# A minibinder against an SprT domain-containing protein

The target was an SprT domain-containing protein from *Ancrocorticia populi*.

Target sequence: MELDDAYQLARELLDSHGLEEWTVTFDSARRRAGQTVFPTSTISLSSPLTQLCTPEQVRGTVLHEIAHALVGPGHNHDGTWKEVAQSIGASPRAQFKGGPQVPARYIGICPAGHTVHRHRRSRNLQSCAKCCPEFNLDYLITWHDTQVPAWL

Starting binder: MSLIEEFFEYEYKKRFGGVYTEEAYYAFRDFFYSEEGQKLVKEISKELGITLEEFYRALSEFIDDYLEDFEDVYEFRLD

This is the structural model for those sequences.
Amino acid sequence: MELDDAYQLARELLDSHGLEEWTVTFDSARRRAGQTVFPTSTISLSSPLTQLCTPEQVRGTVLHEIAHALVGPGHNHDGTWKEVAQSIGASPRAQFKGGPQVPARYIGICPAGHTVHRHRRSRNLQSCAKCCPEFNLDYLITWHDTQVPAWL
Amino acid sequence: MSLIEEFFEYEYKKRFGGVYTEEAYYAFRDFFYSEEGQKLVKEISKELGITLEEFYRALSEFIDDYLEDFEDVYEFRLD
């Protein structure tokens, strides 16, 4: 969905739910579609994820965040939040399933073939948690940059 | 590393002492949403020459990045 269209949709939804003083902004999140920032009365949408979403998916994200704004802080996805979410036509699920994913730049592979995906790399050595419940060099993650200059 | 990222790493370490759970990171965020935490936000934002909106955006990025960094891995620690 184009960001200008997503902004207008979010603005209309906020206004129709009595949140006229709330602001809409975009952020760079690659795994989190939306967020409610209570101190600034802001709903923030992921720019990269929003561009990959359908209008229906963006609407779903915005209504999810509006439900948080309506119930106030300290509820997360509890029964109060779920009740409000359902009342405004939002999914009562804490997370969307089957939504778009931003391709990760880095792929980590352990010796057992488990993979992890990252948009940034840690400076520290990391080992696979699926193989061992503590740091273990036998299961060290090997990192691959998918932005490999294959023609260089 | 930016000054704001250094501030978040310092404050996180001071408050949670190397506990790297989703619950700890959201508790860290929730402090800055509290009335007491918002007073500190105003002071730090003024010192850094940033808006409140810029502060909370940087906080969200810090949390998102570090939750990703520790997902499904254990990190080698030198300290």

All structures and effects on binding described here were computed, and none was tested experimentally.

## The binder's C-terminal strand

Round 1 made Q38R/F70L/E75K. Binder Q38 lay against target P39, F70 grazed R118, and strand residue E75 hydrogen-bonded to S122, N124 and Q126. The predicted effect was unfavorable. R38 still reached P39, but L70 made no lasting contact and K75 merely leaned on N124. Losing the glutamate's hydrogen bonds was a plausible, though not isolated, cause.

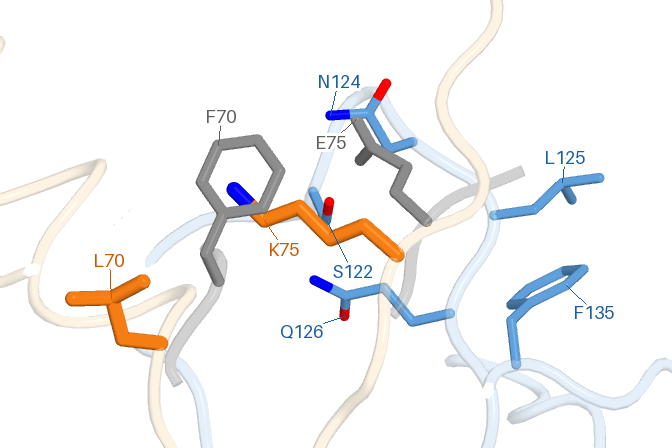
E75K and F70L with target S122, N124 and Q126, showing old side chains in gray, new ones in orange and target residues in blue. In every panel, a dashed line is a polar contact in that particular model; a bond that most other predictions lack is treated as absent in the text.

Round 2 tried Y66E/V73T/Y74H on the starting design. Binder Y66 brushed target R120, V73 touched Q126, and Y74 paired its backbone with S127 while its ring lay against A129 and P133–F135. The variant was predicted to bind better and became the reference. E66 had no steady partner, but T73 reached V116 and I141 and hydrogen-bonded to R118. H74 kept the tyrosine's contacts and added a hydrogen bond to the C132 backbone. These polar additions may have anchored the strand, though neither was tested alone.

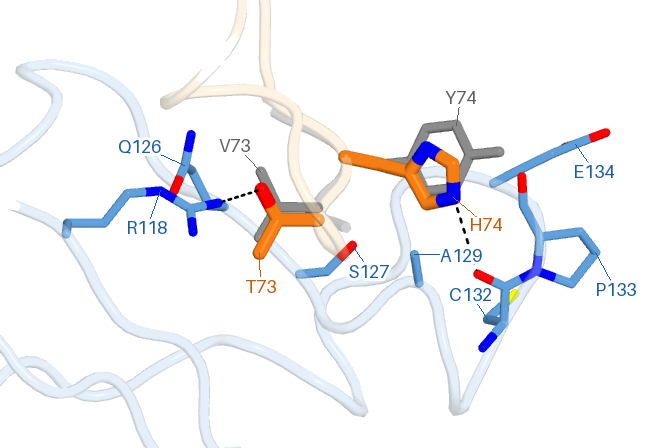
V73T and Y74H with target R118, Q126, S127, C132 and P133.

## The face of helix 4

Round 3 introduced F32L/R57F/D65R. Binder F32 skimmed target P39, R57 hydrogen-bonded to T25 and the F26 backbone, and D65 formed a salt bridge with R120. The model left the interface about as strong, and the reference stayed. L32 lost contact, F57 rested on D27, and R65 lay along R120, bonding to it through the backbone despite their like charges. The old polar contacts seemed dispensable, unless the changes offset one another.

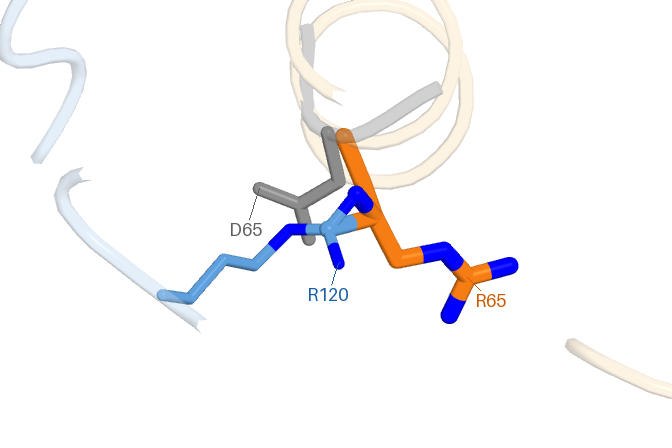
D65R with target R120.

Round 4 tested E53L, at a binder position that only grazed target T40. The modeled effect was unfavorable. The leucine settled against V37 and T42, but binder Y33 lost V37 and Y56 lost T40. The new hydrophobic contact apparently came at the expense of more useful aromatic packing.

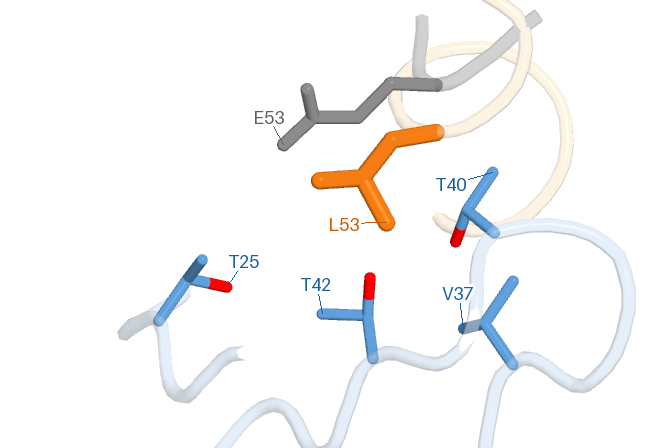
E53L with target V37, T40 and T42.

Round 5 combined R29D/D64R/E68M. Binder R29 brushed target N76, and D64 formed a salt bridge with R32. E68 formed one with R31 and also hydrogen-bonded with R118 and H119. Predicted binding was far worse, and the variant could not be placed reliably on the target. There were no new contacts to interpret, but removing acids and adding a positive charge opposite R31 and R32 was a likely problem.

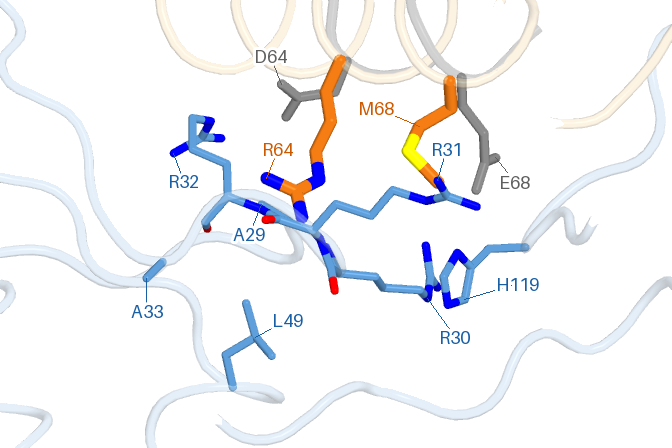
D64R and E68M, laid onto the earlier design's pose, with target R31, R32 and H119.

## Aromatics at the edges

Round 6 made F32Y, on the binder's helix 2, where the phenylalanine skimmed target P39. The model left the interface intact, without a gain. Tyrosine made the same glancing contact, and its hydroxyl evidently found no partner.

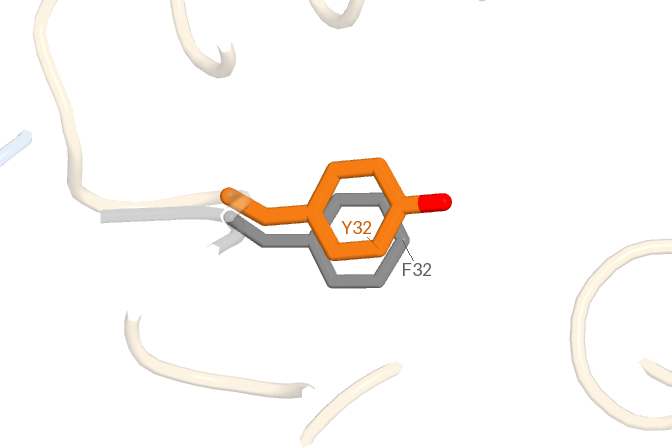
F32Y, with no target residue close enough to be drawn.

Round 7 tried F76Y. Just beyond the strand, binder F76 paired its backbone with target L125 and laid its ring against L125 and F135. The substitution had essentially no predicted effect. Tyrosine preserved these contacts, although binder T73 lost I141, so either ring seemed to serve. The round 2 design remained the reference.

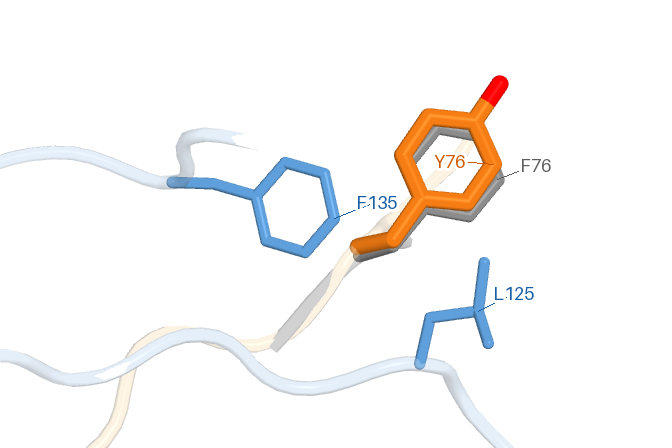
F76Y with target L125 and F135.

## Where helix 4 leads into the strand

Round 8 introduced M1Q/E68P/E75D. Binder M1 grazed target R123, E68 engaged R31, R118 and H119, and E75 hydrogen-bonded to S122 and N124. The variant was predicted to bind far worse. The binder shifted, leaving Q1 still marginal, P68 only brushing R31 and R118, and D75 without a steady partner. Binder E71 also lost its bonds to R31 and R118. Proline can neither pair with a charge nor donate a backbone hydrogen bond, and may have unsettled this junction, though the shorter acid at 75 could share the blame.

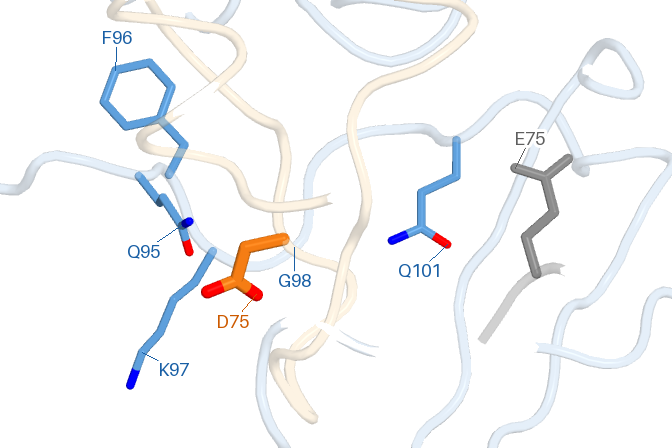
E75D, with the old binder laid onto the new pose, and target Q95, F96, K97, G98 and Q101.

Round 9 tested D69P, at the end of helix 4, where the binder's backbone hydrogen-bonded to target R118 and Q126. The modeled interface held about level, and the reference stayed. P69 kept the R118 bond, binder T73 picked up one to Q126, and F76 lost some packing with L125. The aspartate side chain apparently contributed little here.

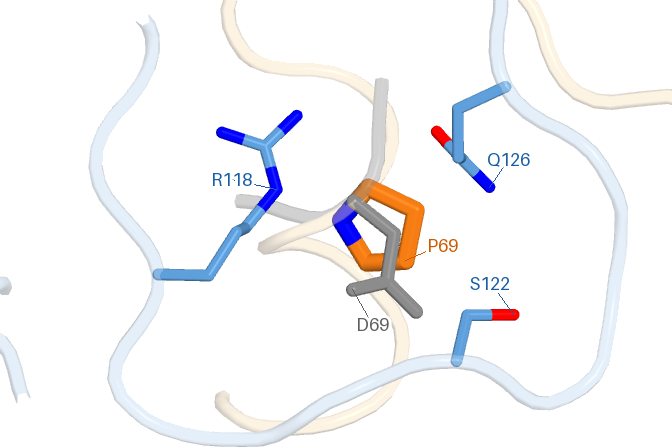
D69P with target R118, S122 and Q126.

## Helix 2 and the far end of the strand

Round 10 combined Y33W/E75F/F76A. Binder Y33 covered target V37, F38 and P39, E75 bonded to S122 and N124, and F76 lay against L125 and F135. The prediction was unfavorable. In a shifted pose, W33 missed V37, F75 touched only Q126, and the A76 backbone paired with S127 instead of L125. The strand seemed to have slipped out of register, though no one substitution could be blamed.

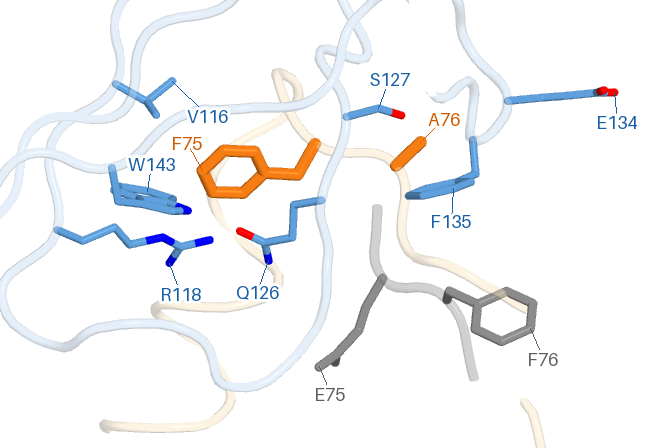
E75F and F76A, with the old binder laid onto the new pose, and target Q126, S127, E134 and F135.

Round 11 made Y33N alone, replacing the binder ring that covered target V37–P39. The variant was expected to bind far worse. Asparagine reached only P39, and binder T73 lost I141. A small polar side chain presumably left too much of this hydrophobic patch uncovered.

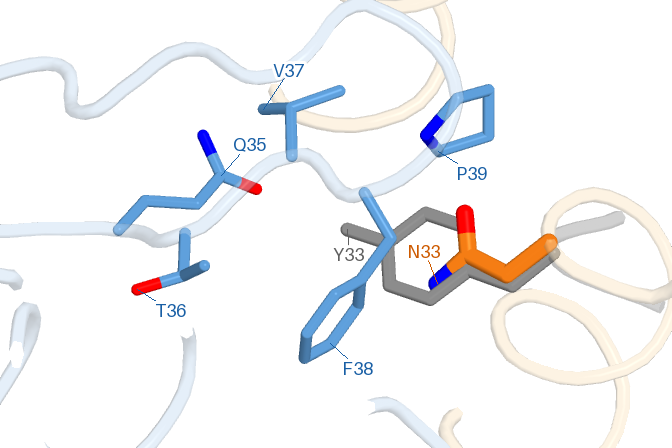
Y33N with target V37, F38 and P39.

## Opposite the target's arginines

Round 12 tried R57E/E68Y/E75R. Binder R57 bonded to target T25 and F26, E68 paired with R31, and E75 bonded to S122 and N124. The model weakened the interface greatly. E57 only brushed D27 and S28, and R75 touched N124 without hydrogen bonding. Y68 fitted against R31 and H117–H119 and bonded to the H117 backbone, but lacked the salt bridge. Extra packing seemingly could not replace the lost polar contacts.

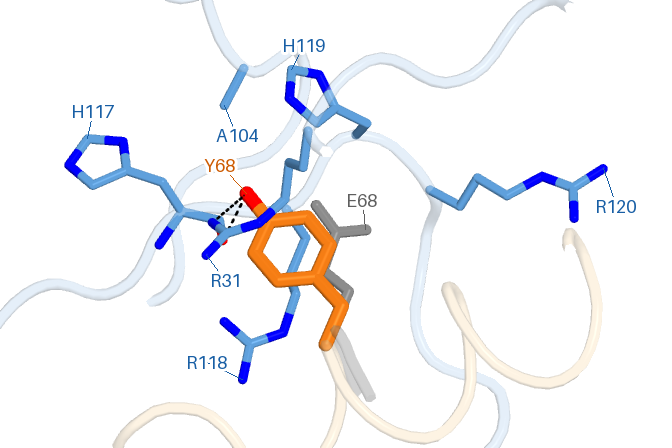
E68Y with target R31, H117, R118 and H119.

Round 13 introduced D64Y/D65E/E75D. Binder D64 and D65 formed salt bridges with target R32 and R120, respectively, and E75 bonded to S122 and N124. The computed effect was strongly unfavorable. Y64 and E65 merely lay against those arginines, D75 bonded to Q126 instead, and binder E68 lost H119. Since round 3 had tolerated losing the acid at 65, positions 64 and 75 were the likelier culprits.

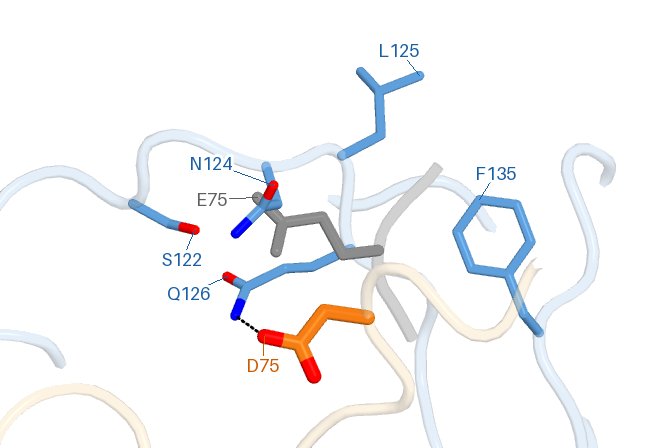
E75D with target S122, N124 and Q126.

Round 14 combined E68I/D69N/T73N. Binder E68 engaged target R31, R118 and H119, the D69 backbone bonded to R118 and Q126, and T73 bonded to R118 while touching V116, Q126 and I141. Predicted binding was far worse. I68 kept only packing with R31 and R118, neither asparagine held a steady contact, and binder D72 lost its backbone pairing with A129. Given the tolerance of D69P, the changes at 68 and 73 probably mattered more.

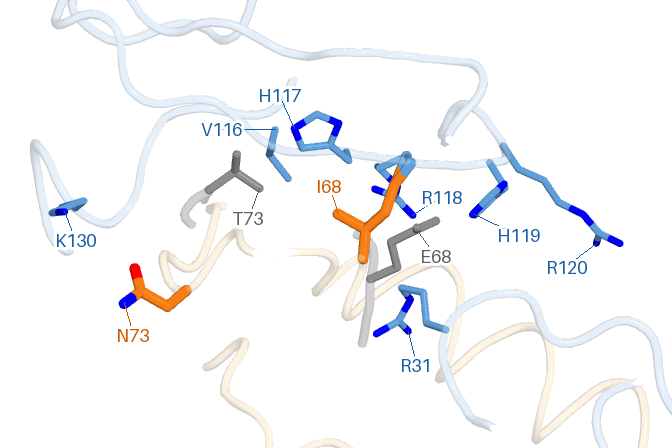
E68I and T73N with target R31, V116, R118 and H119.

Round 15 tested D65F, replacing the binder aspartate that paired with target R120. The model strengthened the interface, and this variant became the reference. F65 lay against both H119 and R120, and binder T73 gained a hydrogen bond to Q126. An aromatic ring can stack against histidine and arginine, which may have outweighed the salt bridge. Neither arginine nor glutamate at 65 had reached H119.

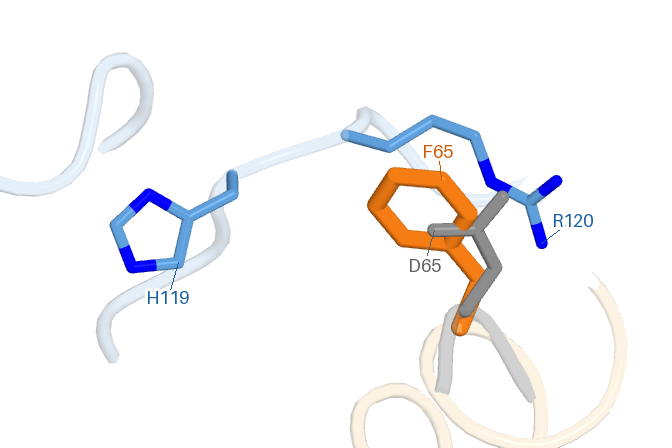
D65F with target H119 and R120.

Round 16 made F32Y/E68D/E71G. Binder F32 skimmed target P39, while E68 and E71 each formed a salt bridge with R31 and a backbone hydrogen bond with R118. The predicted effect was unfavorable. Y32 stayed peripheral, D68 kept the salt bridge but lost the R118 bond, and G71 only grazed A129. F32Y alone had been neutral, so the loss probably came from the shorter acid, the uncharged and flexible glycine, or both.

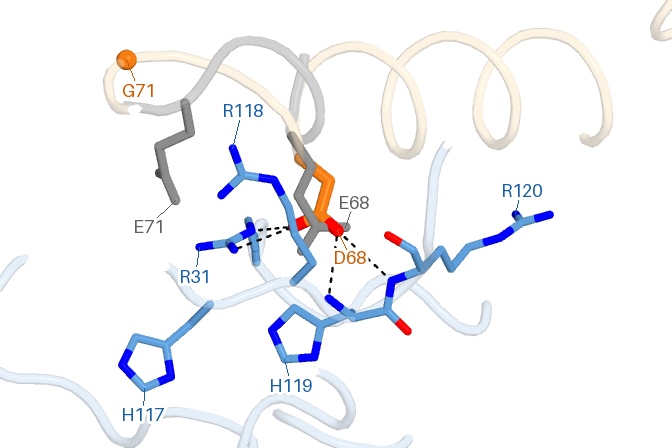
E68D and E71G with target R31, R118 and H119.

## What this target wants from a binder

The best design came from round 15 and carried D65F/Y66E/V73T/Y74H. It was predicted to bind better than the start, with a confidently modeled interface in which binder E5, E66 and D69 formed salt bridges with target R120.

Final binder: MSLIEEFFEYEYKKRFGGVYTEEAYYAFRDFFYSEEGQKLVKEISKELGITLEEFYRALSEFIDFELEDFEDTHEFRLD

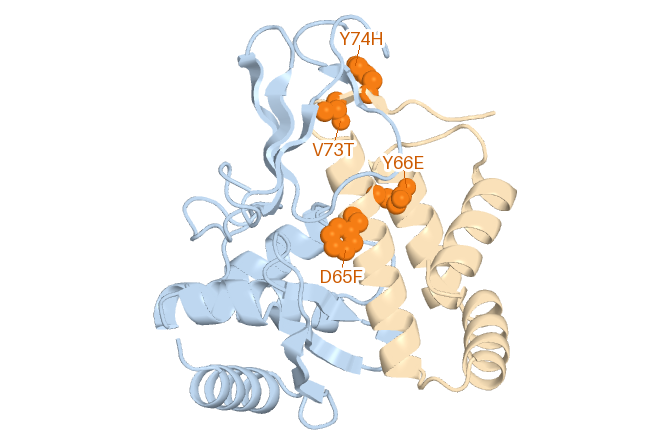
The final complex, with the target in pale blue, the binder in pale orange and the side chains that differ from the start as orange spheres.

The predictions favored aromatic cover for the target's V37–T40 patch, supplied by binder Y33 and Y56, and a phenylalanine at binder 65 against target H119 and R120. They also favored acids facing the target's R31 and R32, namely binder D64, E68 and E71. Along target L125–A129, they favored backbone pairing by a binder strand and its flanking residues, with T73 and H74 adding hydrogen bonds, E75 reaching target S122 and N124, and phenylalanine or tyrosine at 76. Binder positions 32 and 69 tolerated some change.

The predictions argued against a small polar residue at binder 33 and a leucine at 53. Every variant that replaced binder D64, E68 or E75 also fared worse, even with aspartate in place of glutamate, although those substitutions always came with others and their individual costs remained uncertain.